# Mutating a minibinder against a Lactococcus FMN reductase-like protein

The target was the NADPH-dependent FMN reductase-like domain-containing protein from Lactococcus.

Target sequence: MKYLLLNGSIVGKKTRTMLDTFNVYLENQVLDNDLIELIDLRNKQINFSDGRHWQDNQGDTLEVLQKIMAADVIILGVPTYQASIPAPLKNIFDLLPEGAFYQKTVGFLVSAGTAKHFLVMEFQLKPILSFMKANTLSNYVFAQDSDFNGSKIDSDAIRMRLASYAEDVKVISEAYRNQIKKQENSYGF

Starting binder sequence: GEMDSEAAIQAMENAPIEQLTTLEQMKAVLDTLATIFDYVARKYKQSGGEEAEMYERQADRVEELMERLAAQAQKEGVPLEALLQ

Predicted structure:
Amino acid sequence: MKYLLLNGSIVGKKTRTMLDTFNVYLENQVLDNDLIELIDLRNKQINFSDGRHWQDNQGDTLEVLQKIMAADVIILGVPTYQASIPAPLKNIFDLLPEGAFYQKTVGFLVSAGTAKHFLVMEFQLKPILSFMKANTLSNYVFAQDSDFNGSKIDSDAIRMRLASYAEDVKVISEAYRNQIKKQENSYGF
Amino acid sequence: GEMDSEAAIQAMENAPIEQLTTLEQMKAVLDTLATIFDYVARKYKQSGGEEAEMYERQADRVEELMERLAAQAQKEGVPLEALLQ
Repeated sequence: MKYLLLNGSIVGKKTRTMLDTFNVYLENQVLDNDLIELIDLRNKQINFSDGRHWQDNQGDTLEVLQKIMAADVIILGVPTYQASIPAPLKNIFDLLPEGAFYQKTVGFLVSAGTAKHFLVMEFQLKPILSFMKANTLSNYVFAQDSDFNGSKIDSDAIRMRLASYAEDVKVISEAYRNQIKKQENSYGF
Repeated sequence: GEMDSEAAIQAMENAPIEQLTTLEQMKAVLDTLATIFDYVARKYKQSGGEEAEMYERQADRVEELMERLAAQAQKEGVPLEALLQ
């Protein structure tokens, strides 16, 4: 399985810290042939979507889109800003083709100042991913400002949730992949 | 203070969320769910073993209630921005 950990923030470090911590636990869960990559959009030069075919992009944009298209599992680091998902992450979705998340499992690591920002996931992010055909996980790891000391996680509870989430991601994504394989075998692929 | 989080969550699970029709009703439910979640998250941070597992399951149940509220708000055409004001 190919896992992609994608940090959707170019400001602040909380979601990157959550992804780094999640990655440690995920590495302990995966099989020897599994691949895990982390992409941080802060380090990438991504052009605005302009309607071109996704493969006609170049440089960092094309490389990021290729990694997304090749992944089986995507874990999004999502800070909520201005009561919404970050603009850089929305632009990535606009650069991708319709149905880009077909047969992919998507999970979330969310940072926010208030529990009410769960609604951002339900109103904005999950509907986008559903339209794009993702197998979206129903649960997330949700961290608030009090769970951090600066940019570092200062909560054993959040670390334990990240570990549990890594196990859930592995179990659910493997079950989904096995179902896909059964269907492909039935059609003689 | 201390909350009986299990009783609060059960009350919300049994509430007719799918019958709410006004922004004021939905904001009240959202405020209640956020308060329960903050309590459960705090208790989870302070606990271990079976107690932590209980609070983790309670947090999941509050997330499910948030999903039910979001669905009802969308059905009634209530915008996210109004709920968060």

All structures and mutation effects described here were predicted by computation, not measured in the lab.

## Round 1: K45S

K45S, in the binder's second helix, was predicted to be severely damaging compared with the starting design. The lysine had formed a salt bridge with target D147, hydrogen-bonded to the backbone of S146 and rested against A157. With serine, no reliable binding arrangement emerged, probably because a short, neutral side chain could not reach these partners. K45 stayed.

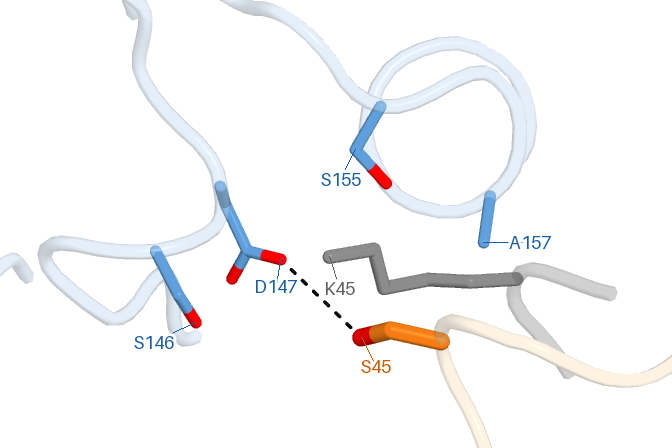
Binder mutation K45S, with the old side chain in gray, the new one in orange, and target S146, D147, S155 and A157 in blue. Dashes in these pictures mark polar contacts in a single prediction; some don't hold up in repeat predictions, and the text doesn't count them.

## Round 2: Y44L and K45N

Combining Y44L and K45N in helix 2 gave a variant predicted to bind far worse than the start. Binder Y44 had lain against target A157 and R161, next to the lysine's contacts. The variant could not be placed on the target with confidence and was dropped. Losing the ring, the positive charge or both may have been responsible.

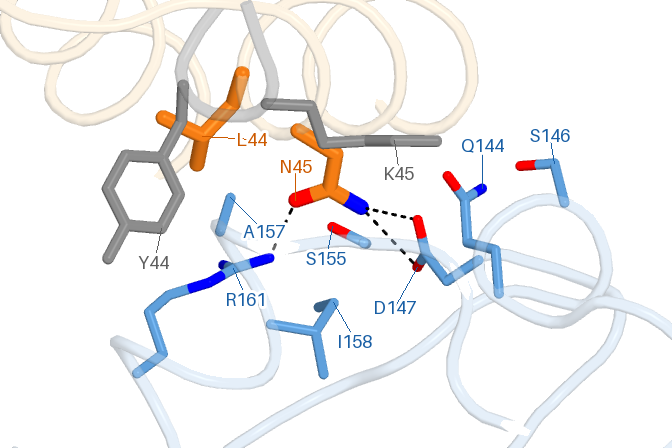
Y44L and K45N on the binder, near target S146, D147, A157 and R161.

## Round 3: E56D

E56D, in helix 3, was predicted to be advantageous. Aspartate kept the salt bridge to target R161 and added a backbone hydrogen bond with that residue, although binder Y44 stopped touching it. A side chain shorter by one carbon may have fitted more comfortably beside the arginine. This became the best design so far.

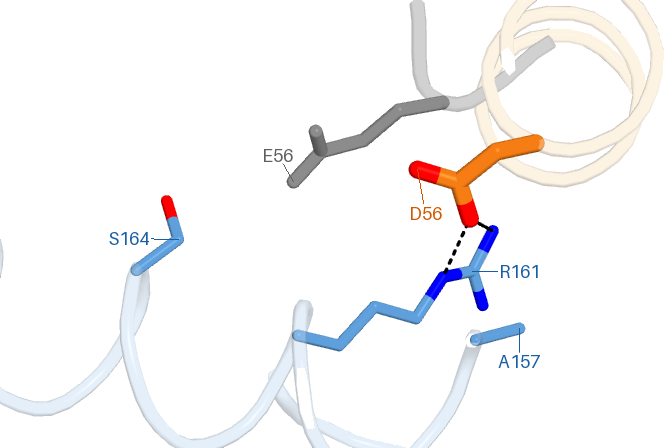
Binder mutation E56D, with target A157, R161 and S164.

## Round 4: K27R and L80A

The pairing of K27R in helix 2 with L80A in helix 4 was predicted to be highly damaging. Binder K27 had made no consistent contact, whereas L80 had nestled among target L119, V120, F123 and Q124. The variant gave no trustworthy complex and was discarded. Alanine leaving that largely hydrophobic patch uncovered seemed the likelier cause, but neither mutation was tested alone.

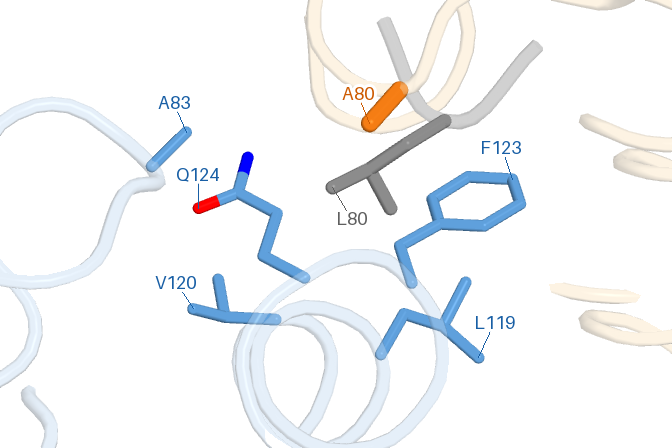
Binder mutation L80A, shown with target A83, L119, V120, F123 and Q124.

## Round 5: Y44F

With Y44F alone, the design was predicted to bind much worse than the E56D variant. The helix 2 tyrosine had touched target D156 and A157 and hydrogen-bonded to the A157 backbone. Phenylalanine preserved the ring but removed the hydroxyl, and the binder's placement became uncertain. That suggested the hydrogen bond mattered in this background, and the mutation was set aside.

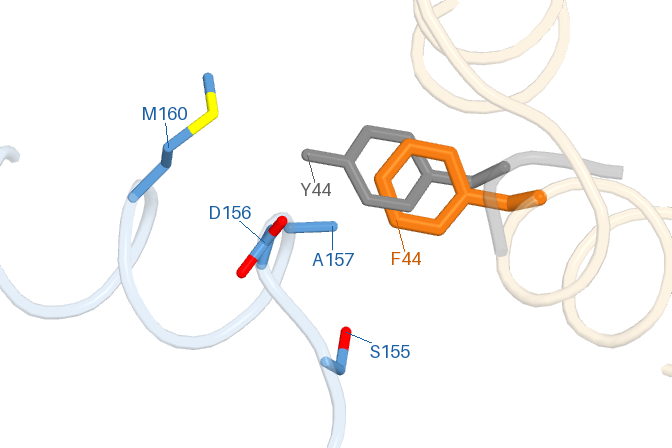
Y44F on the binder, beside target S155, D156, A157 and M160.

## Round 6: L83F

L83F, in helix 4, was predicted to be very damaging. The leucine had leaned on target F123, and its replacement left no dependable model of the complex. Although both side chains were hydrophobic, the larger, rigid ring may not have fitted the space. L83 was retained.

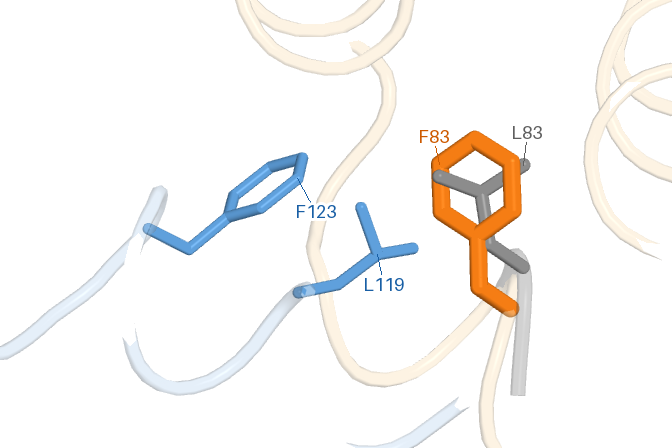
Binder mutation L83F, with target L119 and F123.

## Round 7: Y44F and D56L

A variant carrying Y44F in helix 2 and D56L in helix 3 was predicted to bind far worse than the best design so far. It lacked both the hydroxyl that had reached the backbone of target A157 and the carboxylate that had paired with R161. No convincing complex was obtained, and the pair was rejected. Since Y44F alone had fared so poorly, this said little about leucine at 56.

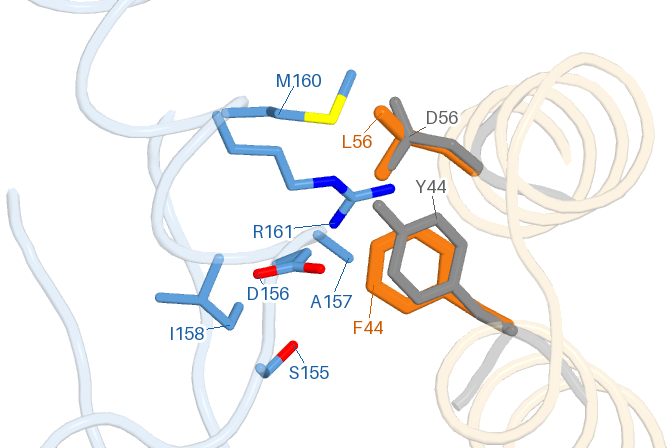
Y44F and D56L superimposed on the earlier design's pose, near target D156, A157, M160 and R161.

## Round 8: L30R

L30R, in helix 2, was predicted to be strongly damaging. The leucine had sat against target K116 and L119, while the arginine variant found no well-defined position on the target. A positive charge between a lysine and a hydrophobic side chain was plausibly both repelled and poorly solvated. The E56D variant remained the best design so far.

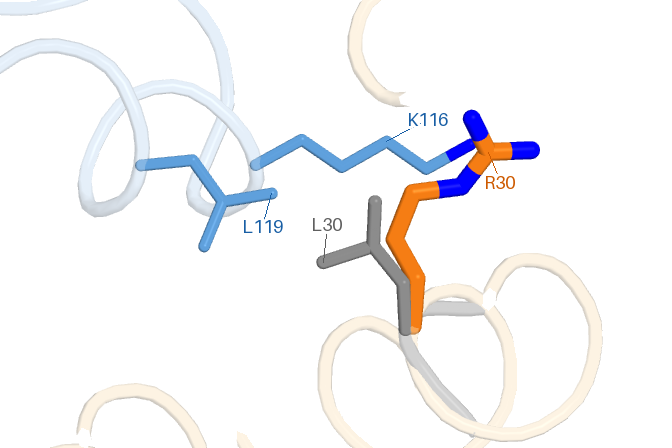
L30R overlaid on the earlier design's pose, with target K116 and L119.

## Round 9: Q74Y

Q74Y, in helix 3, produced a design predicted to bind worse. Glutamine had hydrogen-bonded to the backbone of target E122 and rested on F123. Tyrosine lost the bond and only grazed F123, so its extra aromatic surface apparently offered nothing in return. The mutation was not kept.

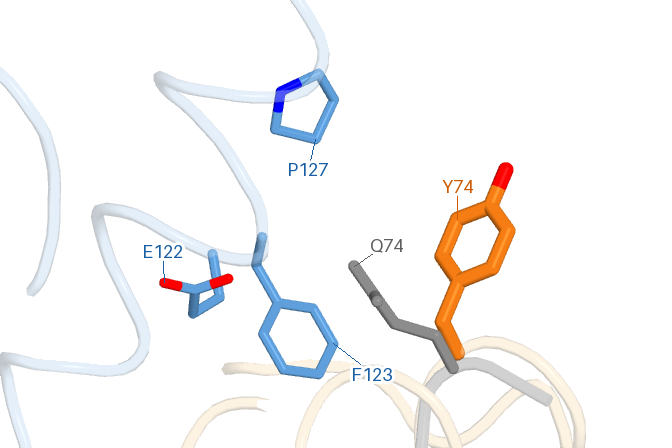
Binder mutation Q74Y, alongside target E122, F123 and P127.

## Round 10: Q74H

At the same position, Q74H was also predicted to be damaging. Histidine preserved both the hydrogen bond to the backbone of target E122 and the packing against F123, so the contacts did not explain the decline. Q74 stayed.

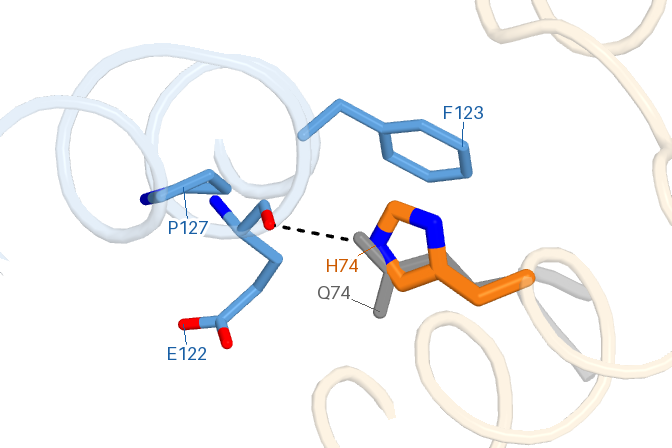
Q74H on the binder, with target E122, F123 and P127.

## Round 11: F37Y

The helix 2 mutation F37Y was predicted to be highly advantageous. Both rings contacted target A115, F142 and Q144, and no new interaction accounted for so large a gain. The hydroxyl may have suited the partly polar surroundings near Q144, though no hydrogen bond appeared. The best design so far now carried F37Y and E56D.

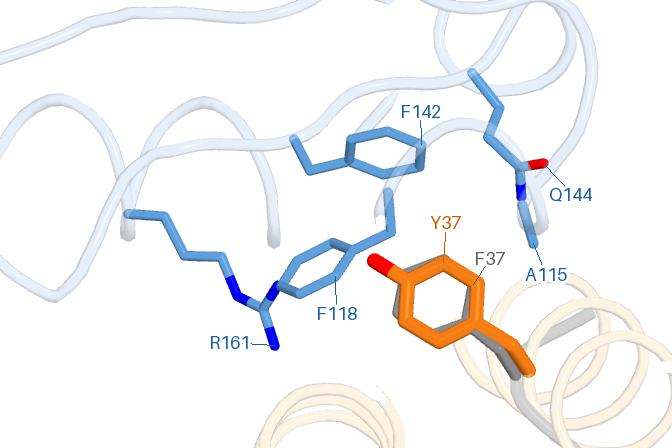
Binder mutation F37Y among target A115, F118, F142, Q144 and R161.

## Round 12: M66W

After M66W in helix 3, the design was predicted to bind much worse. Methionine had fitted against target A115 and F118, but the tryptophan variant could not be positioned reliably. A bulky indole probably could not follow the surface of the target helix as the slender, flexible methionine had. M66 was kept.

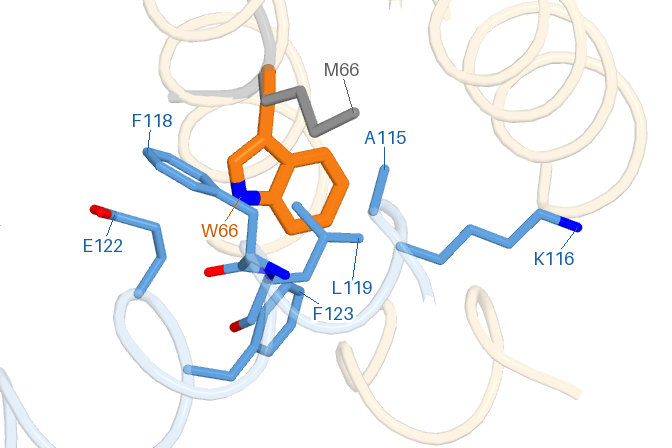
M66W placed on the earlier design's pose, near target A115, F118, L119 and E122.

## Round 13: D56N

D56N, in helix 3, was predicted to be advantageous. Asparagine kept the backbone hydrogen bond with target R161 and replaced the salt bridge with another hydrogen bond. Elsewhere, binder E67 gained contact with target E122 and a salt bridge to K126, while binder L80 lost touch with target Q124. A short polar side chain seemed to matter more at 56 than a negative charge. N56 was carried forward with Y37.

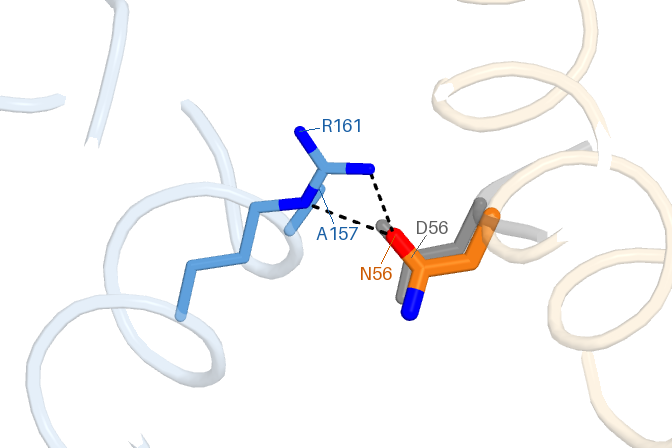
Binder mutation D56N, next to target A157 and R161.

## Round 14: L84Y

L84Y, near the end of helix 4, was predicted to be severely damaging. Leucine had contacted only target K116, whereas tyrosine touched target A83, K116 and H117 and hydrogen-bonded to the K116 backbone. These added contacts did not explain the result, although accommodating the ring might have strained the fit. L84 remained.

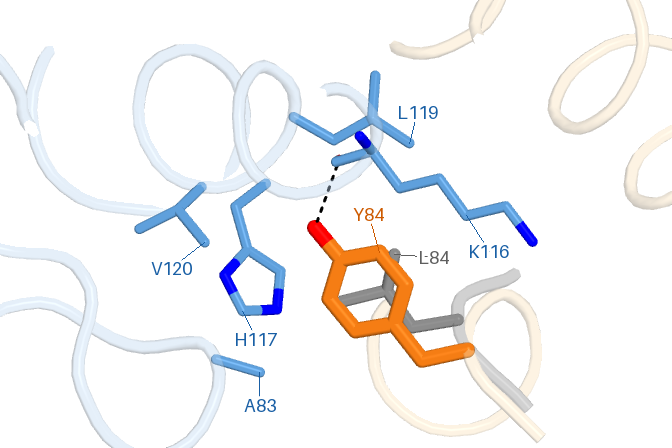
L84Y on the binder, with target A83, K116, H117, L119 and V120.

## Round 15: Y44F and E67R

With Y44F in helix 2 and E67R in helix 3, the design was predicted to bind better, and both mutations joined the best design so far.

Binder E67 had formed a salt bridge with target K126 while lying close to the like-charged E122. Arginine still touched E122 and added hydrogen bonds to N139 and the S138 backbone in a target loop, though it now placed a positive charge near K126.

At binder position 44, the ring shifted from target D156 and A157 to A157, M160 and R161. Binder K45 gained a hydrogen bond to the backbone of target D154 and contact with S155, while binder N56 lost its backbone hydrogen bond with R161.

Unlike in round 5, Y44 had no hydrogen bond to A157 beforehand, so removing its hydroxyl may have cost less. Alternatively, R67 may have compensated for it. Neither mutation was isolated in this background, so the gain belonged to the pair.

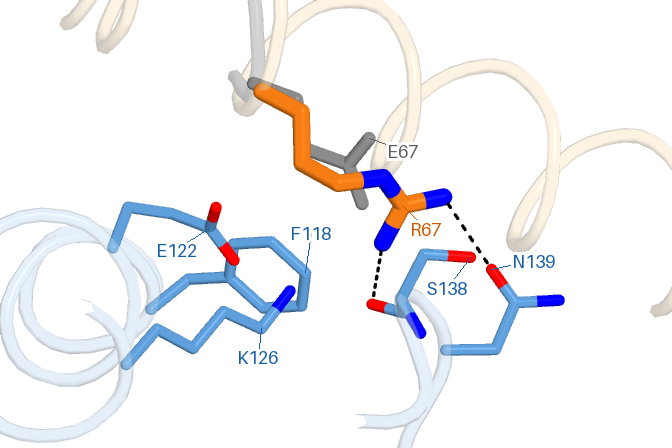
Binder mutation E67R, shown with target F118, E122, K126, S138 and N139.

## Round 16: Y37M and D60H

Together, Y37M in helix 2 and D60H in helix 3 were predicted to be damaging. Methionine maintained contact with target A115 and F142, but histidine merely brushed R161, with which aspartate had formed a salt bridge. Binder R67 also picked up a contact with target F118. The missing salt bridge, the missing tyrosine ring or both could have caused the decline, and neither mutation was kept.

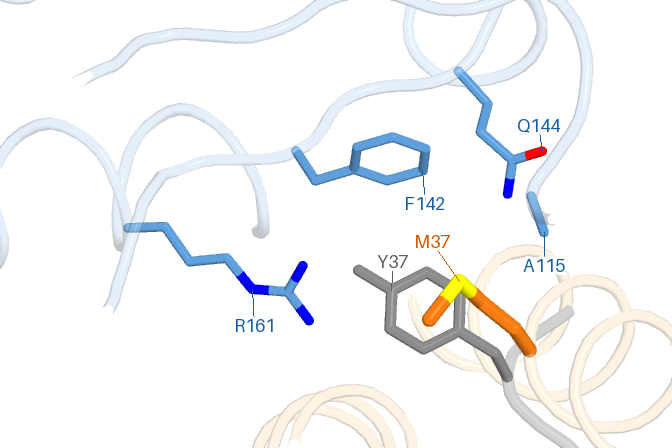
Y37M on the binder, beside target A115, F142, Q144 and R161.

## The final design and what the target favored

The best design overall came from round 15 and was predicted to bind far better than the start, with a confidently modelled interface. Its net mutations were F37Y, Y44F, E56N and E67R.

Final binder sequence: GEMDSEAAIQAMENAPIEQLTTLEQMKAVLDTLATIYDYVARKFKQSGGEEAEMYNRQADRVEELMRRLAAQAQKEGVPLEALLQ

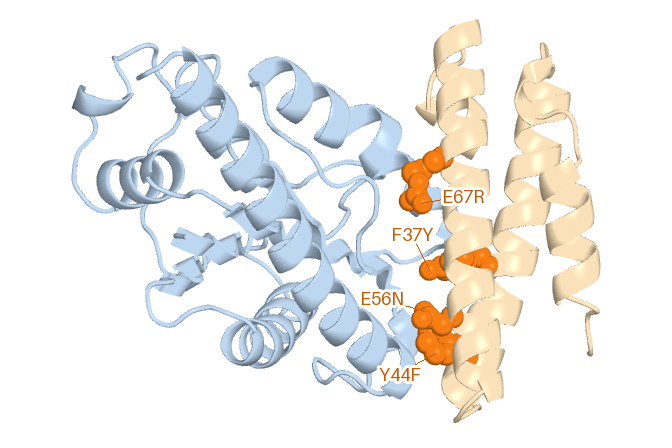
The final complex, with the target in pale blue, the binder in pale orange and side chains that differ from the start as orange spheres.

Along the target helix from A115 to Q124, the predictions favored medium-sized, nonaromatic hydrophobic residues on the binder: L30, M66, L80, L83 and L84. They argued against aromatic rings at 66, 83 and 84, arginine at 30 and, less certainly, alanine at 80. On the same helix, binder A34 and A70 added small contacts, D31 paired with target K116, and glutamine at 74 was preferred to histidine or tyrosine.

Aromatic residues were favored at binder positions 37 and 44. Tyrosine was much preferred to phenylalanine at 37, against target A115 and F142. At 44, phenylalanine came out ahead only alongside Y37, N56 and R67, the last of which reached target S138 and N139. Next door, the predictions favored a long, positive K45 that could hydrogen-bond to the target backbone, and disfavored shortening it.

Around target R161, the predictions favored a polar cluster on the binder: salt bridges from D60 and E63, and a short hydrogen-bonding residue at 56, where asparagine ranked above aspartate and aspartate above glutamate.